# A minibinder against an ArnR1-like winged helix protein

The starting design was an 84-residue minibinder that laid two helices against its target, an ArnR1-like winged helix-turn-helix domain-containing protein from Chloroflexota.

Target sequence, possibly a single domain of the protein: MRLRDAHKALLIALQAGSRLQVHRDLDGAKIYQLHALGDATSQELPAAMVMYLERHGLIESNLKFPAATFLLTDKGVQLAAQLSGSSRTPMGPRNFSE

Starting design: SKKKSPDDDDDDDEEEELMERLMKVIGPIYMKLRARAEAAAAAAAAGSSSSSSSVPPLTPREQQALEVLSPIYGNWLRKKAARQ

Modelled complex:
């Protein structure tokens, strides 16, 4: 799995509380919009970007009608944490498999 | 494994557009998280020992997001300045 800076930024935005919604236009094509936390600001994202993250199990739709919202999965949250790179502490035991 | 578009090399313009869109959303988030972290630290430093209920501290997830967004946002700004 390979992430570009845009994918990393999207994951972090979702972790911080931004909402990624999908709705359909007049032709039935899905439109993905990212909403800022606490603001009315939104930006449309390419479907390929959103589907890439979903295909890799990093986000999932809540299946809400008529507009679904995408949420971080546990894998997505963990990957966002790895992206920080500064959490290199022995948080908890060094051996998780014990 | 036939031929694949070397998207790493060719999609600079498309990634720039995506990042522009994302930064319009992420910039405010980053600034709000940073302001909350600064306010919480100021409250603690001002002697709000434990009885104060001013600004709630960031959750671990929010703190981590702040740490990750800082370099991403800075890198975006540097790239944008270089491409003007």
């Amino acid at each position: 799995m390979r992430l570009r800076d845009a994918h990393k930024a999207l994951l972090i935005a979702l972790q911080a509380g931004s909402r990624l919604q999908v709705h359909r236009d007049l032709d039935g094509a899905k439109i993905y919009q990212l909403h800022a936390l606490g603001d009315a600001t939104s930006q449309e994202l390419p479907a390929a970007m959103v589907m890439y993250l979903e295909r890799h199990g990093l986000i999932e739709s809540n299946l809400k009608f008529p507009a679904a919202t995408f949420l971080l999965t546990d894998k997505g949250v963990q990957l966002a944490a790895q992206l920080s790179g500064s959490s290199r502490t022995p948080m908890g035991p060094r051996n998780f498999s014990e | 494994s036939k031929k694949k578009s070397p998207d790493d090399d060719d999609d600079d313009d498309e990634e720039e557009e995506l990042m522009e869109r994302l930064m319009k959303v992420i910039g405010p988030i980053y600034m709000k998280l940073r302001a909350r972290a600064e306010a919480a630290a100021a409250a603690a430093a001002a002697g709000s020992s434990s009885s104060s209920s001013s600004v709630p501290p960031l959750t671990p997830r929010e703190q981590q997001a702040l740490e990750v967004l800082s370099p991403i946002y800075g890198n975006w700004l540097r790239k944008k300045a270089a491409r003007q």

Binder helix 1 rested L18, M19, L22, V25 and I26 on a mostly nonpolar surface that included target A6, A9, A13, L34, L45, P46 and M49. Helix 2 set V68 and L69 against target I12, with V68 also reaching target L83 and S84. At the edge, binder D11 and E15 formed salt bridges with target R4, and binder K79 paired with target D5.

All structures and outcomes here were computed, not measured, and reflect how a model judged each variant's interface. Each round altered the template, meaning the best design up to that point.

## 1. E15→Y and Q64→N

Binding with E15→Y and Q64→N was predicted to improve greatly. Binder E15 had paired with target R4 but lay near the like charge of D5. Tyrosine shed that charge, packed against target R4 and A6, and hydrogen-bonded to the backbone of D5 and A6. The shorter amide at position 64 still touched target A81 and added hydrogen bonds to S84 and the A80 backbone.

Either change may have outweighed the lost salt bridges to target R4. Both passed into the new template.

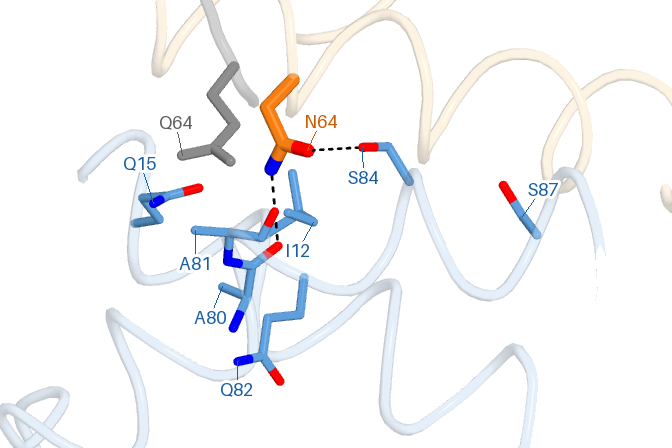
Q64→N near target A80, A81 and S84, with the old side chain gray, the new one orange and target residues blue. In every panel, a dashed line is a polar contact in that particular model; the text goes by what most predictions agree on, which may be fewer bonds.

## 2. D9→L and L22→A

The variant with D9→L and L22→A lost predicted affinity. Binder position 9 had no lasting contact in either form. Binder L22 had lain against target A6 and L45, whereas alanine met P46 and M49 in a shifted pose, and binder Y15 lost its hydrogen bonds to the target backbone. The leucine's bulk may have helped hold helix 1 in register. The template was retained.

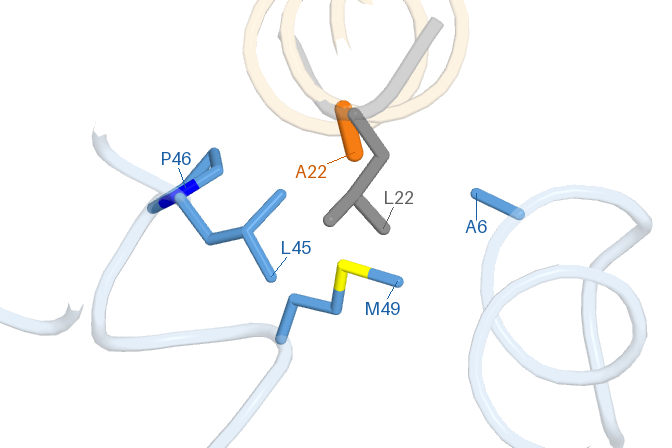
L22→A among target A6, L45, P46 and M49, with the old binder laid onto the new pose.

## 3. D9→N, M23→F, I26→Y and N64→H

Under D9→N, M23→F, I26→Y and N64→H, the modelled interface became much weaker. The binder could not be placed reliably, leaving only the old contacts as clues. Binder I26 had covered target A9 and A13, M23 had grazed target A9, and N64 had supplied hydrogen bonds. Aromatic rings may have been too large for the close approach to those alanines, though no single change could be blamed. None was kept.

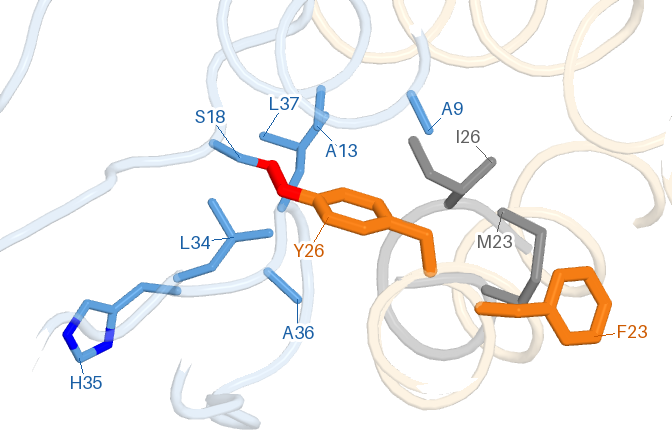
I26→Y and M23→F near target A9, A13, L34 and A36.

## 4. D8→F, L18→R, I29→W and V68→E

The predicted consequence of D8→F, L18→R, I29→W and V68→E was weakened binding. The pose moved, with binder F8 reaching target Y52 and W29 adding target A36, while R18 lost the leucine's contact with target A6. Binder E68 occupied the valine's place against target I12, L83 and S84, and N64 let go of target A80 and A81. Placing charges on nonpolar patches plausibly cost more than the rings recovered. The template stood.

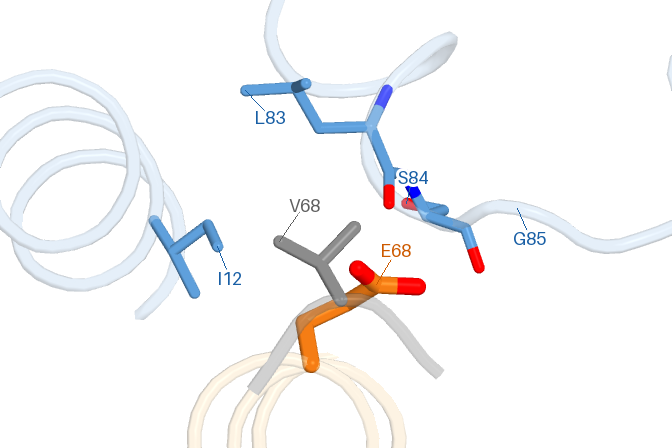
V68→E beside target I12, L83 and S84.

## 5. D8→E, D9→N, M19→L and I72→F

For the variant with D8→E, D9→N, M19→L and I72→F, binding was expected to deteriorate. The two loop positions found no stable partner, and binder L19 touched target D5 and A6 as methionine had. Binder I72 had met target D5 and K8, but phenylalanine lay on K8, A9 and I12. The pose shifted and binder Y15 lost its bonds to the target backbone, perhaps to accommodate the ring. These changes were dropped.

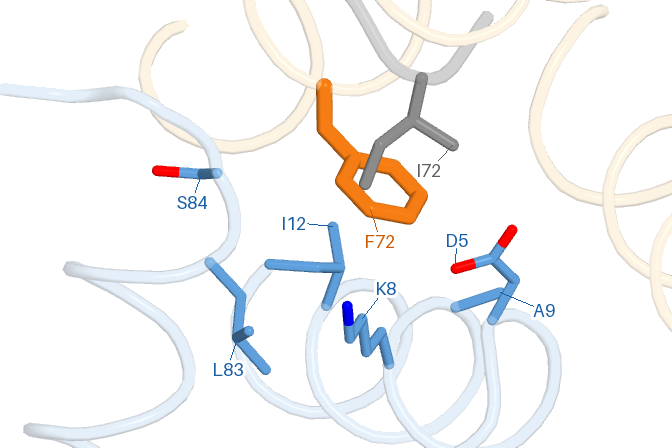
I72→F near target D5, K8, A9 and I12.

## 6. E67→S, L69→A and I72→G

What E67→S, L69→A and I72→G did to predicted binding was weaken it severely, and no dependable pose emerged. Binder L69 had covered target I12, I72 had rested on target D5 and K8, and E67 had only brushed target S84. Shortening them together probably stripped helix 2 of much of its packing surface, and glycine may also have loosened the helix. The template remained.

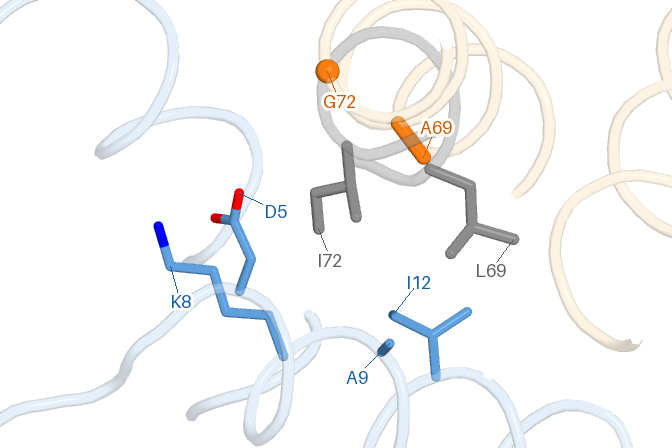
I72→G and L69→A near target D5, K8, A9 and I12, with the variant laid onto the earlier pose.

## 7. P6→S and D12→E

Binding with P6→S and D12→E was predicted to hold about level. Binder position 6 had no persistent contact before or after, and the longer acid at position 12 only just reached target R4. So marginal a contact apparently added little, and the template was kept.

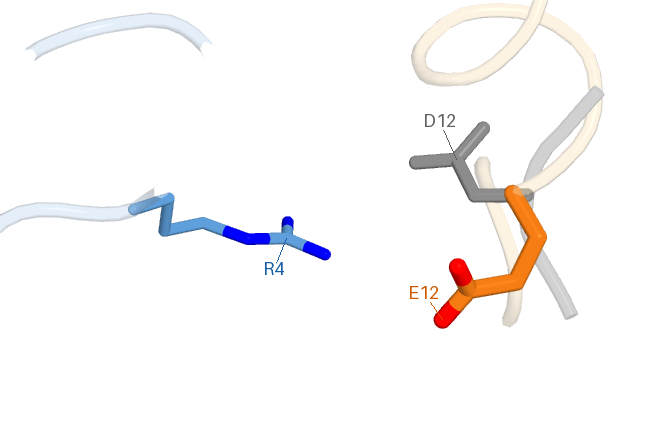
D12→E beside target R4.

## 8. M19→N and L69→Y

The variant with M19→N and L69→Y showed a large loss of predicted affinity, and its placement was uncertain. Binder M19 had packed against target D5 and A6, and L69 against target I12. Asparagine offers less nonpolar surface than methionine, while tyrosine needs more room than leucine, so either could have spoiled the fit. Neither was adopted.

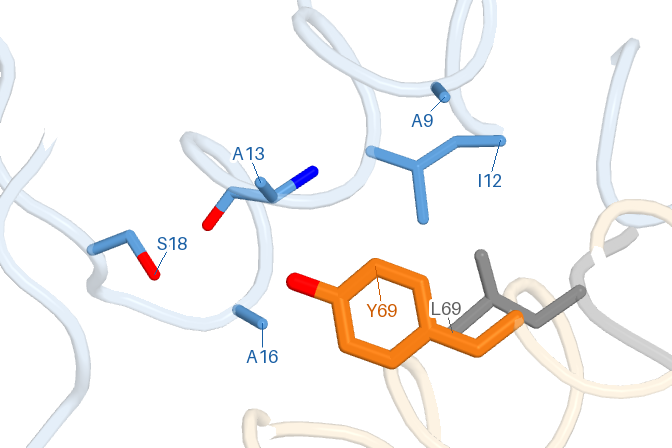
L69→Y near target A9, I12, A13 and A16.

## 9. L18→Y, N64→F and V68→T

Under L18→Y, N64→F and V68→T, the interface was computed to become much weaker. Binder Y18 added target L45 to the leucine's contacts, and F64 spread over target Q15, A80, A81 and S84. Yet phenylalanine could not make the asparagine's hydrogen bonds, and binder T68 brought a hydroxyl into the site bordered by target I12 and L83. Broader contact seemingly failed to compensate for poorer chemical matching. The template was unchanged.

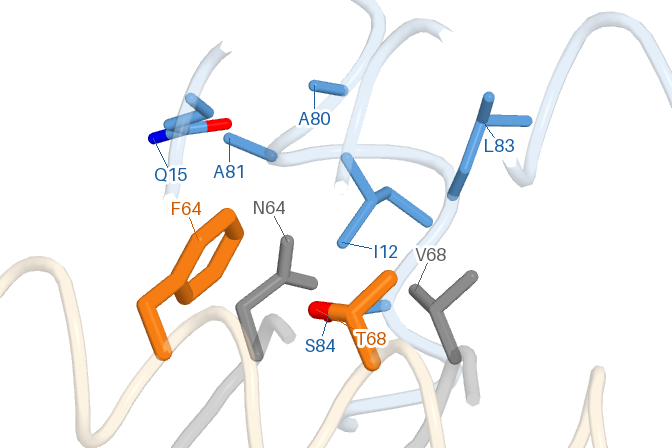
N64→F and V68→T among target I12, Q15, A80, A81, L83 and S84.

## 10. L18→F, A65→E and V68→Q

The consequence of L18→F, A65→E and V68→Q was weaker predicted binding. Binder F18 gained target L45, and E65, where alanine had skimmed target I12, hydrogen-bonded to the target A16 backbone. Binder Q68 kept the valine's neighbours and bonded to the backbone of target A80, while N64 lost its own bond there. The amides may have competed for one partner, but the contacts did not settle the cause. Nothing was carried forward.

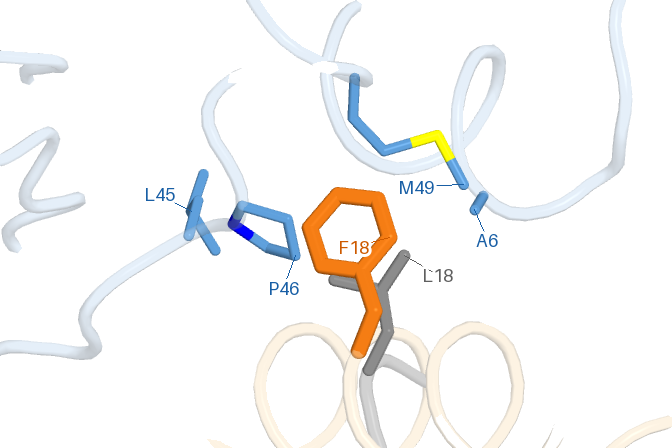
L18→F against target A6, L45, P46 and M49.

## 11. D10→L, E20→D and N75→R

For the variant with D10→L, E20→D and N75→R, binding was expected to improve. Binder position 10, previously unengaged, now laid a leucine on target P46, and nearby binder D7 met target Y52. Binder N75 had scarcely reached target D5, but the longer, positive arginine formed a salt bridge with it. Position 20 remained without a regular partner. The loop packing and the charge pair were both plausible contributors, and all three changes entered the template.

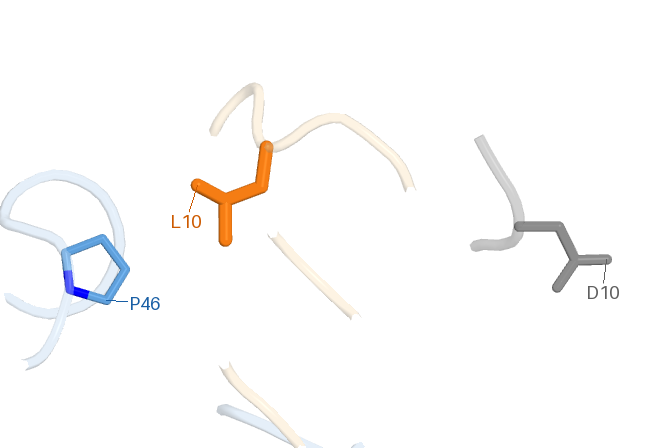
D10→L beside target P46, with the old binder laid onto the new pose.

## 12. D7→L, R21→P, R61→T and R75→H

The effect of D7→L, R21→P, R61→T and R75→H was to weaken modelled binding sharply. Histidine gave up the salt bridge to target D5, and proline lacked the arginine's hydrogen bond to the target E44 backbone. The binder loop came away from target Y52 and P46, although T61 still touched target Q15. Losing polar anchors on both helices along with the loop packing probably explained the decline. The round 11 template stayed.

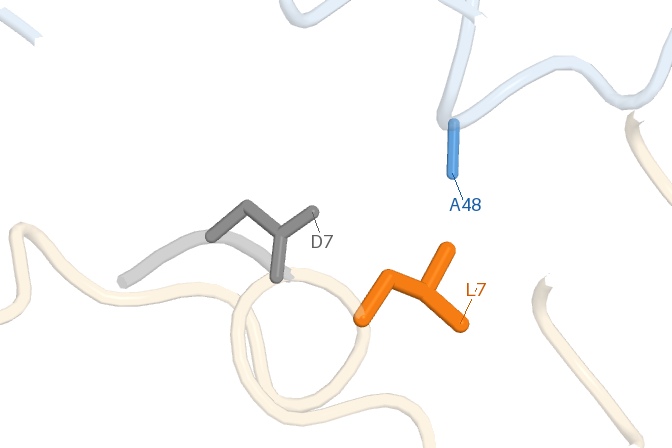
D7→L with target A48, the old binder laid onto the new pose.

## 13. P6→S and D7→P

Predicted binding with P6→S and D7→P held roughly steady. Serine lost the proline's faint touch on target R2, and packing between binder position 7 and target Y52 dwindled to a graze. These peripheral contacts therefore seemed to matter little. The template was not replaced.

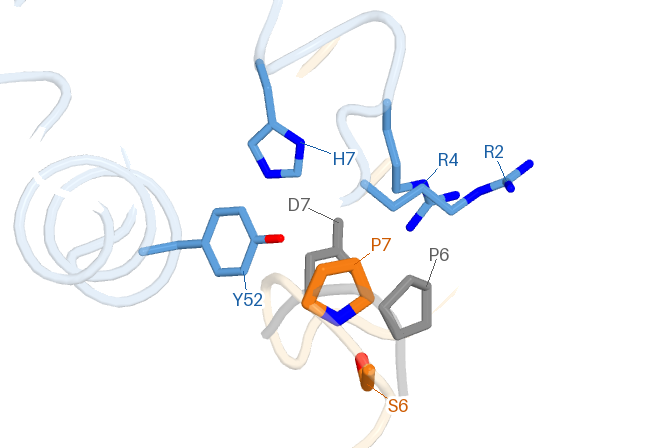
D7→P and P6→S near target R2, R4, H7 and Y52.

## 14. L10→P, K24→D, E67→Q and L69→E

The variant with L10→P, K24→D, E67→Q and L69→E suffered a large predicted affinity loss, with no trustworthy bound arrangement. The original residues had contacted target P46, Q43, S84 and I12, respectively. A carboxylate facing the hydrocarbon of target I12 was a likely liability. Alanine, tyrosine and glutamate at binder position 69 had each accompanied an uncertain pose, suggesting a need for leucine's size and nonpolarity, though none was tested alone. The template was retained.

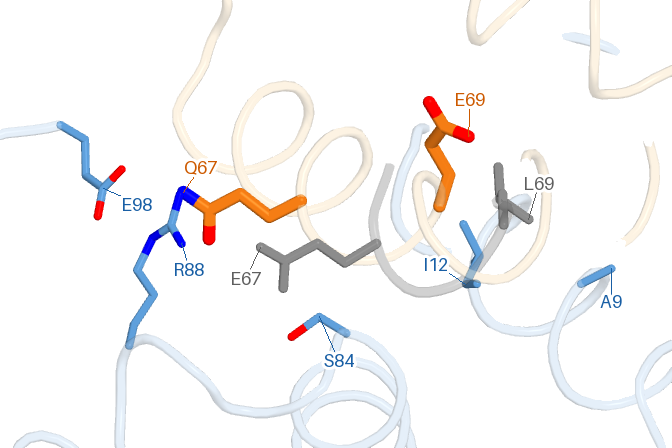
L69→E and E67→Q near target A9, I12, S84 and R88.

## 15. K4→R and V68→G

Under K4→R and V68→G, the predicted interface became far weaker. Binder position 4 was unengaged with either side chain. Glycine left only glancing contact with target I12, L83 and S84, where valine had nestled. Binder N64 also lost target A80 and A81, and binder L10 left target P46. Together with the glutamate, threonine and glutamine variants, this suggested that position 68 needed a compact nonpolar group. Both changes were discarded.

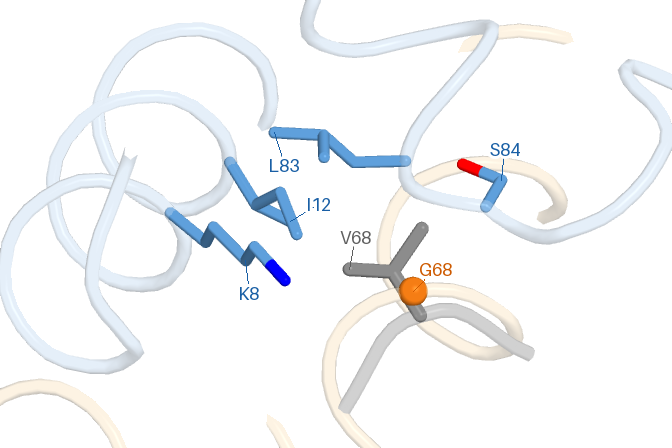
V68→G beside target K8, I12, L83 and S84.

## 16. L10→I and V25→G

The computed consequence of L10→I and V25→G was greatly weakened binding. Binder V25 had spanned target L34, A36 and Q43, whereas glycine hardly reached Q43. In the binder loop, isoleucine met target A48 instead of P46. Removing the valine's packing and placing a flexible residue within helix 1 seemed the likelier cause, although the loop change could have contributed. The template stood.

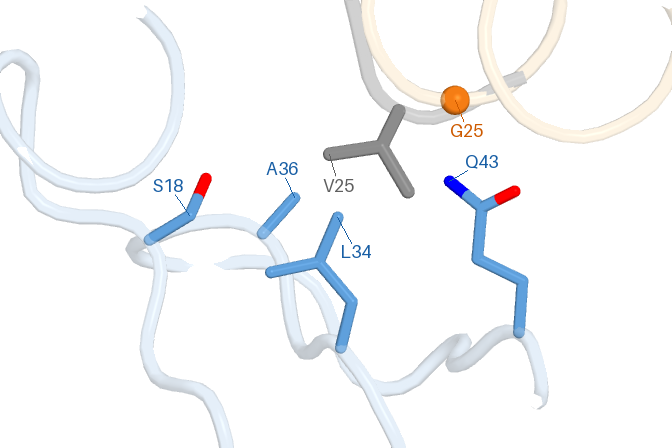
V25→G near target L34, A36 and Q43.

## 17. D7→W, Y15→W and I26→W

For the variant with D7→W, Y15→W and I26→W, binding was predicted to deteriorate severely, and no credible pose was found. Binder D7 had touched target Y52, and Y15 had combined packing with hydrogen bonds to the backbone of target D5 and A6, a geometry tryptophan might not reproduce. As in round 3, a large ring at position 26 may have crowded target A9 and A13. None of these changes was kept.

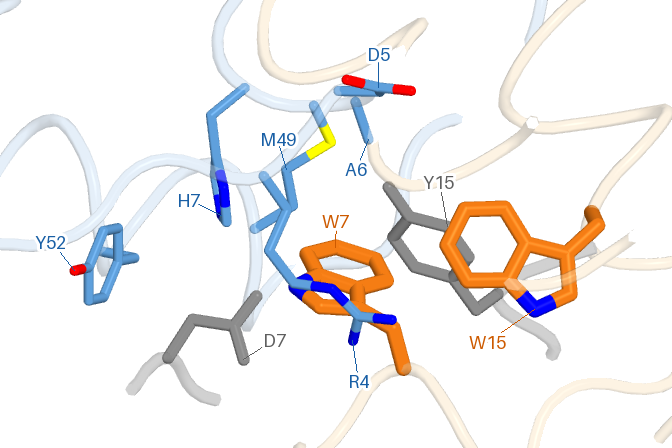
Y15→W and D7→W near target R4, D5, A6, H7 and Y52, with the variant laid onto the earlier pose.

## 18. K2→P, D7→P, L18→A and K24→P

What K2→P, D7→P, L18→A and K24→P did to predicted binding was strengthen it. Binder A18 kept target P46 but gave up A6 and M49. Binder P24 touched target Q43 as lysine had, while P2 and P7 made no lasting contact. Elsewhere, binder L10 added target A48, D12 formed a salt bridge with target R4, and Y15 traded its backbone partners for a hydrogen bond to target H7.

The smaller residue at position 18, or the proline at 24, may have let helix 1 settle differently, but the contacts did not single out a cause. All four changes were carried forward.

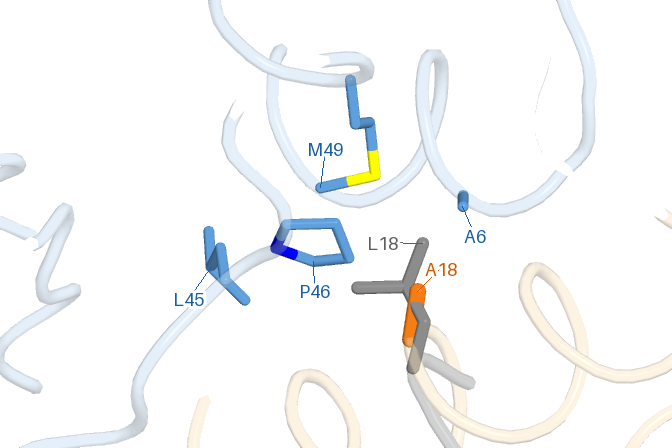
L18→A among target A6, L45, P46 and M49.

## The resulting design

The round 18 variant was the best overall, with a confidently modelled interface and predicted binding far better than the start. It carried K2→P, D7→P, D10→L, E15→Y, L18→A, E20→D, K24→P, Q64→N and N75→R.

Final sequence: SPKKSPPDDLDDDEYEEAMDRLMPVIGPIYMKLRARAEAAAAAAAAGSSSSSSSVPPLTPREQNALEVLSPIYGRWLRKKAARQ

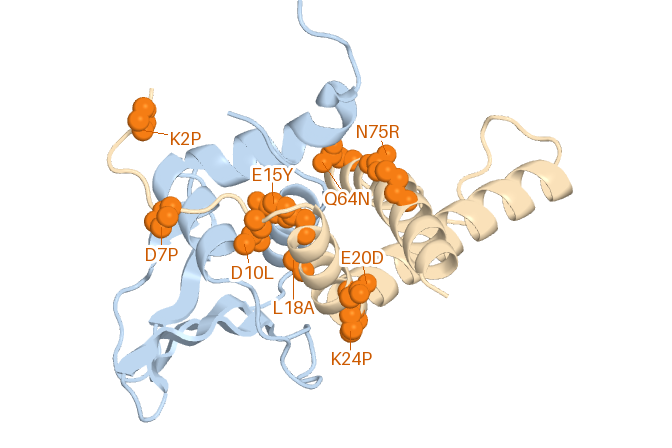
The whole final complex, with the target pale blue, the binder pale orange and side chains that differ from the start as orange spheres.

## What this target wants from a binder

The predictions favored an aliphatic core on two helices, although changes always came in groups, so each position's role remained an inference. On helix 1, binder M19, L22 and I26 covered the surface around target A6 and A9, with V25 on target L34 and A36 and I29 on target A13 and A16. On helix 2, binder V68 and L69 gripped target I12, with I72 alongside.

Around that core, the favored binder residues were a tyrosine at 15 near target R4, A6 and H7, a short amide at 64 for target S84 and the A80 backbone, and a loop leucine at 10 on target P46. Charged residues lined the rim, with binder D12 facing target R4, R75 facing target D5, and R21 bonding to the target E44 backbone. Binder position 18 needed no more than alanine.

The predictions disfavored variants that cut back binder L22, V25, V68, L69 or I72, put polar or charged groups at 68 or 69, or placed aromatic rings at 18, 26, 64, 69 or 72. They leaned toward close-fitting nonpolar side chains at the centre and well-matched polar partners at the edge.